Engineer: How does a small helical binder cover a patch of exposed hydrophobic side chains while accommodating the histidines and charges around it? Our target is a glycosyl transferase family 1 domain-containing protein from Bacteroidales.

Target sequence: MHIGYDAKRLFNNFTGLGNYSRTLIDTLTAEFPDNEYLLYTPKIKDDATVRSYCSKEHCQTRVPEGIVRGSLWRSCGLARDLQRDKVDLFHGLSHELPHGLAGVRIPAVVTMHDVAWRTFPAMYHRWDRAIYDFKARHACREAQRIVAISEATKRDVCDFYNVEEEKVEVIYQPVQELYYAEPNKELAQQRLKGYLPQLPADYLLYVGSVNSRKNLLGIVRALEAIPAGERLPLVVVGNGREYLEEVNSYVRSHQLSQWFLLFTDIHDNRLLRYLYECAAAFVYPSFSEGFGLPVVEAQLCGTPVVTSNVSCLPEAGGPHALLADPAQPESIAHAIRTLLADDDARRQRGRNSRQWAFETFAPARLAKQMMQMYRGVVGEK

Starting minibinder: MLEAAKKMTPDQREFAMAVFFHFLEEHHGDDAPEEFRKYLKHFFPFLTEADVDELVDFYKAVR

Backbone model:
């Protein structure tokens, strides 16, 4: 089968959407090598990791060659190239589909990660909201199937875009293969001492962007509510703008500086894995997520999780995560204190979390589900 | 509703909005209005120069 992909993010984005795109292609090519995977992109960033996809086995890269160039080709000129390349199915990987697919009779699938411009509109300028809504409305209408990366995202897509539930299939986001290796805390501790000598021996971990939706201030307020004799320092890996300044100001004015360690420049996934493996607990009290990938990553590393009781976070955390009300720092604090009160129970919860996550988010299972959906869409044509 | 849009089918308006939003999102240079004009003429050759001028002026006012 010739499967075409919107690979703009694969070749040019190094955050969640780019990681989704690359991990999905890696997973599908490993499990289903008998297909051709055509990667359509207007631009290829000068970076060795993304450029390696140009020579990846079973993949072919396509760039604009005609009068319509750049990202306009991706939105408005791609359908002719798909027809020329005899694409059987096109998959838009992030809320968008090219215009004109009906005219060339190529069935389409689109992945919806979230609808944050609808659920958290204050985070977006009005024209950005209009653009994203226009693109998502078009994609949801034109797709034969919609992939939602969680049940929570499926509900939002159905509600905001009036899509029938039968059109939407939940296929969880694939996790990078490096997180499936057997944890080795001794090796991880050794590597962390070399790279991050300032790292505390025992710590709570947060990984992600720092903004109001992610609720880092809720974690800091939870720490403040925990007696100092029971606290661990919070290690934060991430960056932000005005909200991070608000968090830093709160930490200083409440004399919590010894309990807060911030790393803004960690982008190495192996280093992140070591940080997950060695954490006493991972704390992720987000108000809303499309999937909650850091929650799954932490569990695959054998680390117990405190996460939110809202959005997709219960389904990402599963039966072994502790759920807290993200609006109540005391709820977060209670969950943390529960984990820290009994080291043996905490470690066992981490092992149970890994086993559950390993089985639930297995790459081969997700790849098979995706390919069965593709075959169904092509067979309906 | 712009006079140019009245000359379009619903599908043509959808496509025109896709081109417009693409330029609003991706093109910030001084040449963006003339590039927008170029693609409007390419995709909608049935539009008059006055129709294209109206669409380009709207884009300039919003950007």
């Amino acid at each position: 089968m010739h499967i075409g992909y919107d690979a703009k993010r694969l070749f040019n984005n190094f955050t969640g959407l780019g990681n989704y795109s690359r991990t999905l292609i890696d997973t599908l090519t490993a499990e289903f090598p008998d297909n051709e995977y055509l990667l359509y992109t207007p631009k290829i960033k000068d970076d060795a990791t993304v450029r390696s996809y140009c020579s990846k086995e079973h993949c072919q890269t396509r760039v604009p060659e005609g009068i319509v160039r750049g990202s306009l080709w991706r939105s408005c000129g791609l359908a002719r190239d798909l027809q020329r390349d005899k694409v059987d199915l096109f998959h838009g990987l992030s809320h968008e589909l090219p215009h004109g697919l009906a005219g060339v009779r190529i069935p389409a699938v689109v992945t919806m990660h979230d609808v944050a411009w609808r659920t958290f509109p204050a985070m977006y300028h009005r024209w950005d909201r209009a653009i994203y809504d226009f693109k998502a409305r078009h994609a949801c209408r034109e797709a034969q199937r919609i992939v939602a990366i969680s049940e929570a995202t499926k509900r939002d897509v159905c509600d905001f875009y009036n899509v029938e539930e039968e059109k939407v299939e939940v296929i969880y986001q694939p996790v990078q293969e490096l997180y499936y290796a057997e944890p080795n805390k001794e090796l991880a501790q050794q590597r962390l001492k070399g790279y991050l000598p300032q790292l505390p021996a025992d710590y709570l971990l947060y990984v992600g962007s720092v903004n109001s939706r992610k609720n880092l201030l809720g974690i800091v307020r939870a720490l403040e509510a925990i007696p100092a004799g029971e606290r661990l320092p919070l290690v934060v890996v991430g960056n932000g703008r005005e909200y991070l300044e608000e968090v830093n100001s709160y930490v200083r004015s409440h004399q919590l500086s010894q309990w807060f360690l911030l790393f803004t420049d960690i982008h190495d996934n192996r280093l992140l894995r070591y940080l997950y493996e060695c954490a006493a607990a991972f704390v992720y009290p987000s108000f809303s997520e499309g999937f909650g990938l850091p929650v799954v990553e932490a569990q695959l590393c054998g680390t117990p999780v405190v996460t939110s009781n809202v959005s997709c976070l219960p389904e990402a955390g599963g039966p072994h995560a502790l759920l807290a009300d993200p609006a109540q720092p005391e709820s977060i604090a209670h969950a943390i204190r529960t984990l820290l009160a009994d080291d043996d129970a905490r470690r066992q919860r981490g092992r149970n979390s890994r086993q559950w996550a390993f089985e639930t988010f297995a790459p081969a299972r997700l790849a098979k589900q995706m390919m069965q959906m593709y075959r169904g869409v092509v067979g309906e044509k | 509703m712009l006079e140019a849009a009245k000359k379009m089918t619903p599908d043509q308006r959808e496509f025109a909005m896709a081109v417009f939003f693409h330029f609003l999102e991706e093109h910030h240079g001084d040449d963006a209005p003339e590039e927008f004009r170029k693609y409007l003429k390419h995709f909608f050759p049935f539009l008059t120069e006055a129709d294209v001028d109206e669409l380009v002026d709207f884009y300039k006012a919003v950007r």

Analyst: The structures and outcomes here are all computational predictions about the interface, not measurements. The binder lays its second helix across the site, helped by its third and fourth. It has 63 residues, and every target residue we discuss is numbered higher than that.

Engineer: The first candidate is F15Y/L24E, both in helix 2. F15 rests on target C76 and H99, and L24 on target W127. Can it out-bind the starting design?

Analyst: No, it is predicted to fall short. The binder cannot be placed reliably, so there are no new contacts to interpret. Adding a hydroxyl and a charge at hydrophobic contacts may be costly, but their effects cannot be separated. The start remains our working design.

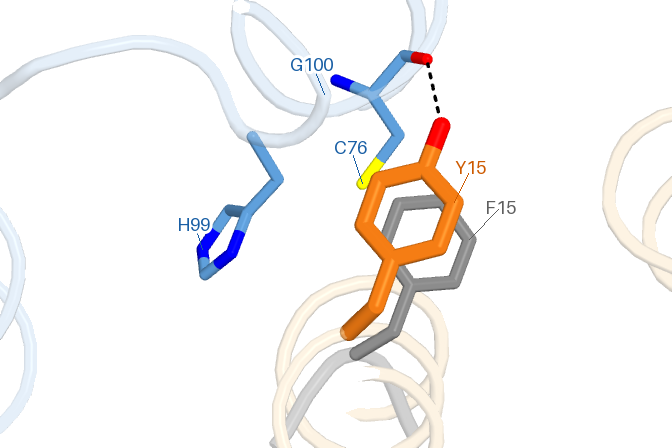
F15Y beside target C76 and H99, with the old side chain gray, the new one orange and target residues blue. These views use one predicted model apiece and draw its polar contacts as dashes; the text follows the consensus of the predictions, so the two can differ.

Engineer: F15L/A18F changes that same F15, plus A18, which touches target H99 and F134. Does it weaken or strengthen the association?

Analyst: It strengthens the predicted association greatly. L15 keeps both partners, while F18 adds target C76 and H138 to alanine's contacts. Binder E14 gains hydrogen bonds to H99 and H138, though Y39 loses one to the target's I67 backbone. The ring plausibly fills vacant space, with leucine making room beside it. Both changes carry forward.

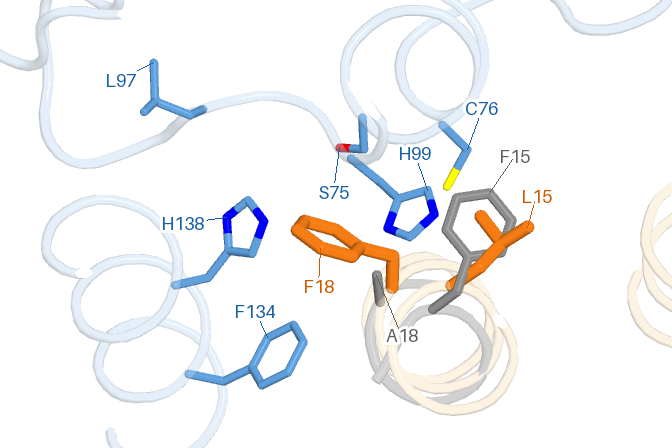
A18F and F15L among target C76, H99, F134 and H138.

Engineer: E14D/F18A removes that ring and shortens E14, which bonds to both histidines and forms a salt bridge with target R141. Does it disrupt the association?

Analyst: Yes, the modelled association suffers. D14 keeps the salt bridge but loses the histidines, and A18 no longer reaches C76 or H138. Lost reach at either position could explain it, and neither change stays.

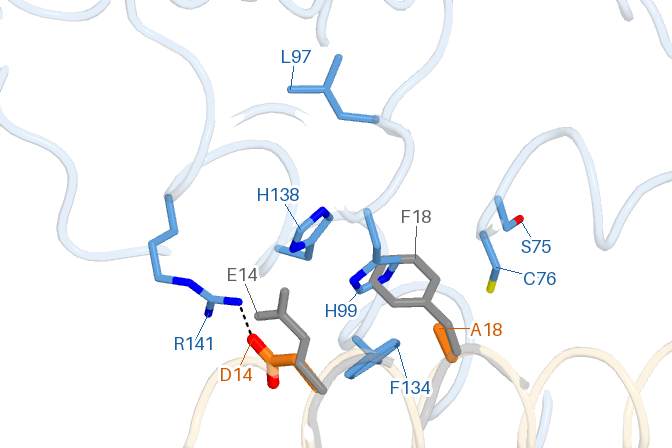
F18A and E14D with target C76, H99, F134, H138 and R141.

Engineer: E14S/E25K replaces the same E14, along with E25, which lies against target I131 and pairs with K135. Is the binder likely to be stickier?

Analyst: No, predicted binding is about unchanged, so both glutamates stay. S14 only grazes the target, while K25 keeps I131 and pairs with target D128. Binder D11 and H22 gain hydrogen bonds to H99 and S71, respectively. Either these gains compensate, or the original salt bridges contribute little.

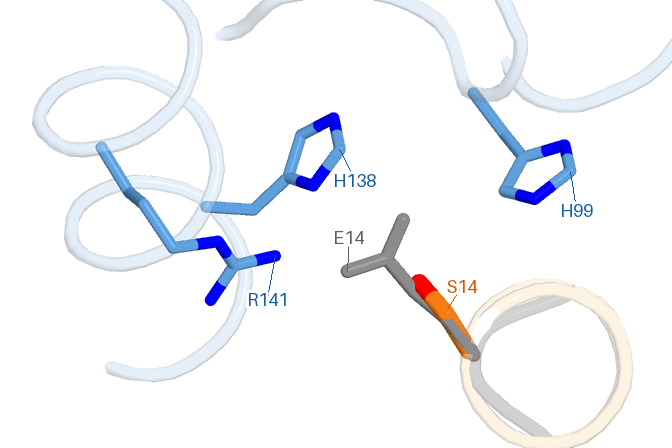
E14S near target H99, H138 and R141.

Engineer: L24I alters the leucine resting on target W127. Can it out-bind the working design?

Analyst: Yes, it is predicted to, and we keep it. I24 still meets W127, while binder F20 now joins it there and V19 settles against target L72. Branching closer to the backbone may let the helix seat more snugly.

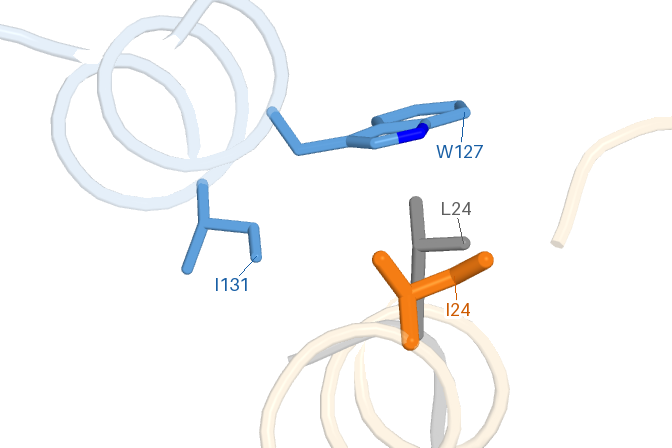
L24I beside target W127 and I131.

Engineer: L15N puts an amide where leucine touches target C76 and H99. Is the association weaker or stronger?

Analyst: Weaker, by prediction, so L15 stays. N15 holds H99 but loses C76, although binder H22 gains a hydrogen bond to S71. Asparagine is near leucine's size, which suggests that this spot prefers a nonpolar surface.

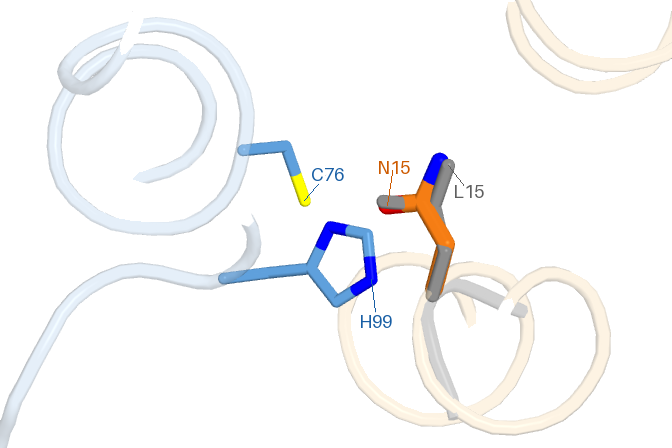
L15N beside target C76 and H99.

Engineer: Take Y39F/V62W. In the working design, Y39 in helix 3 touches target V68 and L72 and again bonds to the I67 backbone. V62 in helix 4 touches W127. Does the pair disrupt binding?

Analyst: Yes, computed binding drops, and we keep neither. F39 retains only L72. W62 still meets W127, but binder F20 loses W127 and F21 loses A130. The missing hydroxyl, crowding by the new tryptophan, or both could be responsible.

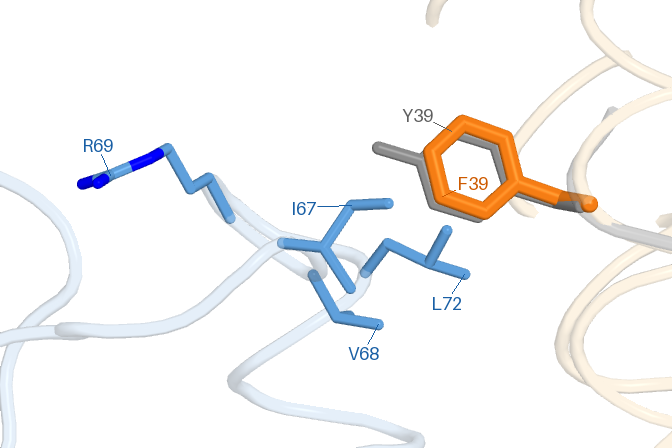
Y39F with target I67, V68, R69 and L72.

Engineer: M8F/H27G changes two binder loop residues with no lasting target contact. Is it likely to make the binder stickier?

Analyst: Yes, it is expected to be stickier, and both changes join the working design. Neither new residue holds a target contact either. The backbone of binder V62 gains a hydrogen bond to W127, while E14 sits near the like-charged target E142. The binder may settle differently, but the contacts do not clearly explain the gain.

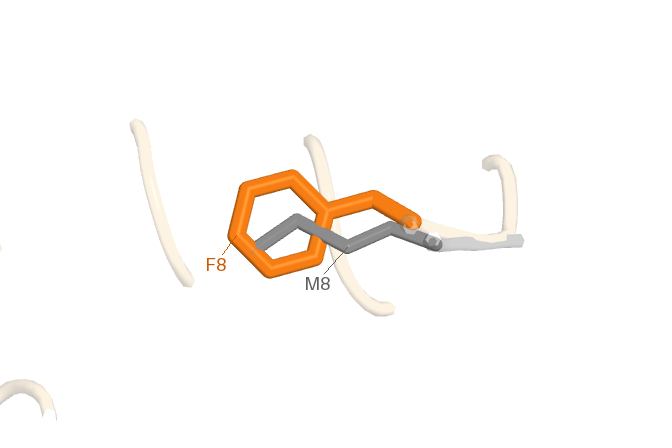
M8F on the binder, with no target residue near enough to draw.

Engineer: E49D shortens an acid in helix 4 that has no regular partner on the target. Can this candidate out-bind the working design?

Analyst: No, the prediction is a tie, and E49 stays. D49 also lacks a partner, so keeping the charge away from the interface probably alters little.

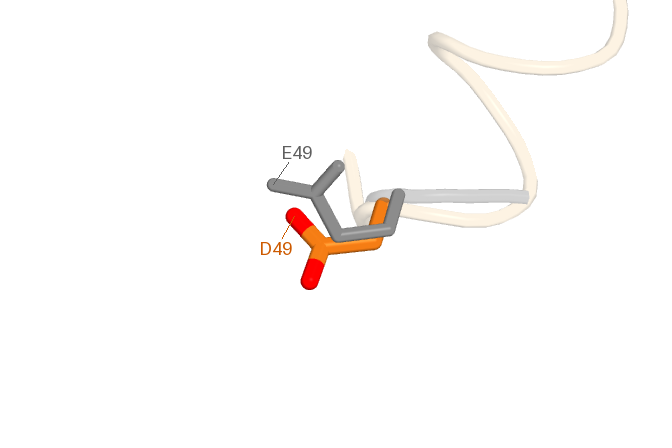
E49D on the binder, with no target residue close enough to show.

Engineer: I24N replaces the isoleucine against target W127. Does that weaken or strengthen the association?

Analyst: It sharply weakens the modelled association. N24 makes no lasting contact, binder F21 loses A130, and V62 loses its hydrogen bond to W127. The target's broad indole ring seems to need a hydrophobic partner here, so we retain I24.

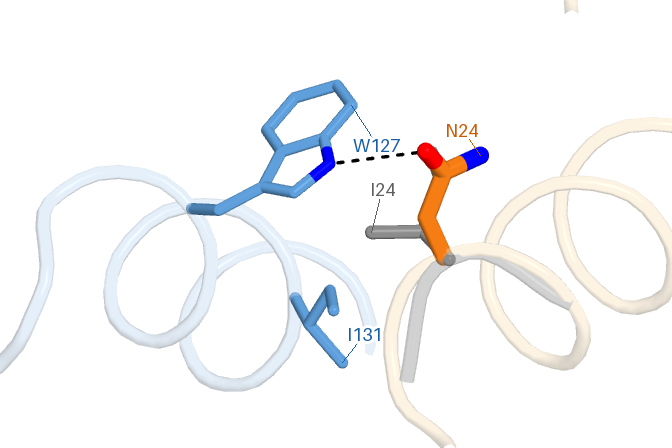
I24N beside target W127 and I131.

Engineer: E25S removes the glutamate that touches target I131 and pairs with K135. Does it disrupt the association?

Analyst: No, predicted association is essentially unaffected. S25 merely brushes I131 and has no salt bridge. Together with the earlier lysine candidate, this suggests the bridge adds little, perhaps because water competes for both charges. The working design keeps E25.

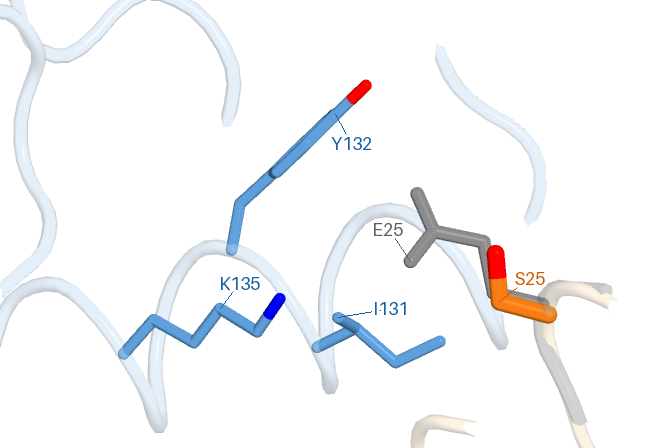
E25S near target I131, Y132 and K135.

Engineer: F18D swaps in an acid for the ring now nestled among target S75, C76, H99, F134 and H138. Is the binder likely to be stickier?

Analyst: No, it is predicted to be far less sticky, and F18 stays. No dependable bound arrangement emerges. A likely reason is that aspartate gives up the ring's broad packing and brings a charge that is costly to bury.

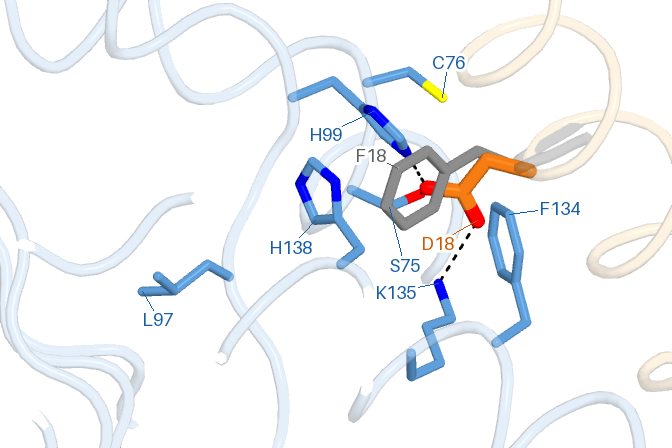
F18D among target S75, C76, H99, F134 and H138.

Engineer: In D11R/L15Y, the old D11 only skims target H99, while L15 rests on C76 and H99. Can it out-bind the working design?

Analyst: No, its computed binding falls far short, so we drop it. R11 and Y15 keep those same contacts, but binder E14 loses its hydrogen bond to H138, and F43 loses V68 and C76. Tyrosine may be too bulky here. Both candidates containing it fare worse, though neither isolates it.

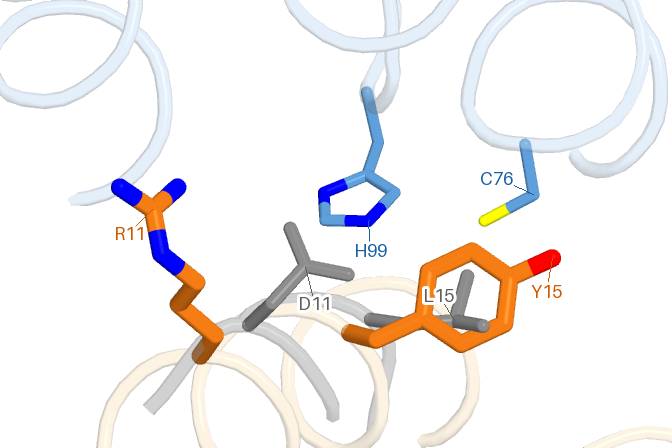
L15Y and D11R near target C76 and H99.

Engineer: V19S changes the helix 2 valine lying against target L72. Does it weaken or strengthen the association?

Analyst: It weakens it greatly in the prediction, so V19 stays. S19 hardly reaches L72 or C76. Binder E25, E26 and F43 also lose their respective contacts with K135, S71 and C76. A small polar side chain probably cannot supply the packing that steadies this region.

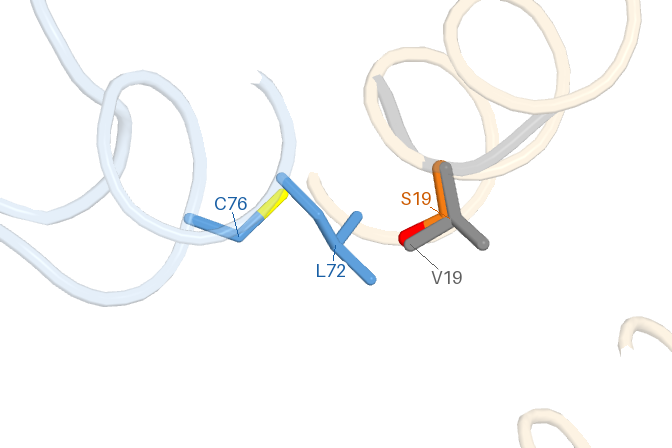
V19S beside target L72 and C76.

Engineer: F18L/Y39I replaces two rings: F18 in its niche around target H99 and F134, and Y39 on V68 and L72. Does it disrupt the association?

Analyst: Yes, the predicted disruption is severe. L18 touches H99, F134 and K135 but loses S75, C76 and H138, while I39 keeps only L72. The hydrogen bonds from binder E14 to H99 and V62 to W127 also go. The smaller side chains probably cover too little, though either change could dominate. Neither is kept.

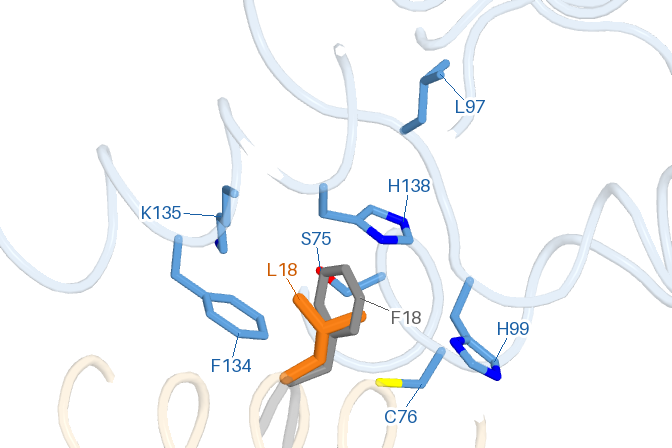
F18L among target C76, H99, F134, K135 and H138.

Engineer: Which design comes out best overall?

Analyst: The one carrying M8F/F15L/A18F/L24I/H27G, which is predicted to bind far better than the start.

Its sequence is: MLEAAKKFTPDQRELAMFVFFHFIEEGHGDDAPEEFRKYLKHFFPFLTEADVDELVDFYKAVR

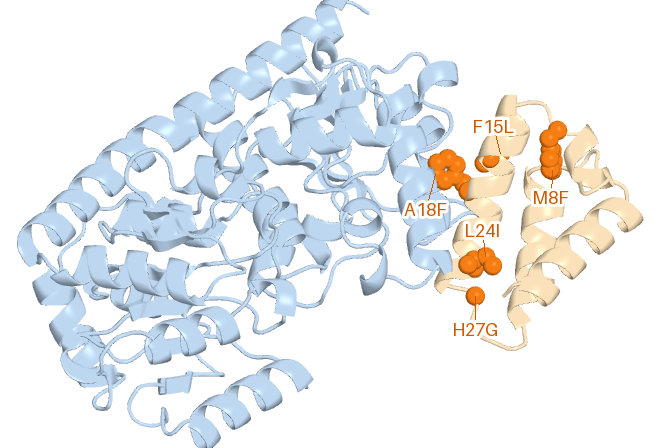
The final complex, with the target pale blue, the binder pale orange and side chains that differ from the start as orange spheres.

Engineer: So what does this target want from a binder?

Analyst: The predictions favor a closely fitted hydrophobic face on helix 2. That means phenylalanine at 18 among target C76, H99, F134 and H138, leucine beside it at 15, valine at 19 against L72, and isoleucine at 24 against W127. Binder F21, Y39, F43 and V62 extend the packing, though their individual worth is not isolated. The F8 and G27 loop pair helps for unclear reasons.

The salt bridges look more negotiable, especially at binder position 25. Above all, the predictions favor keeping small polar or charged side chains out of positions 15, 18, 19 and 24. Less certainly, they argue against tyrosine at 15, extra bulk at 62, and giving up the tyrosine at 39.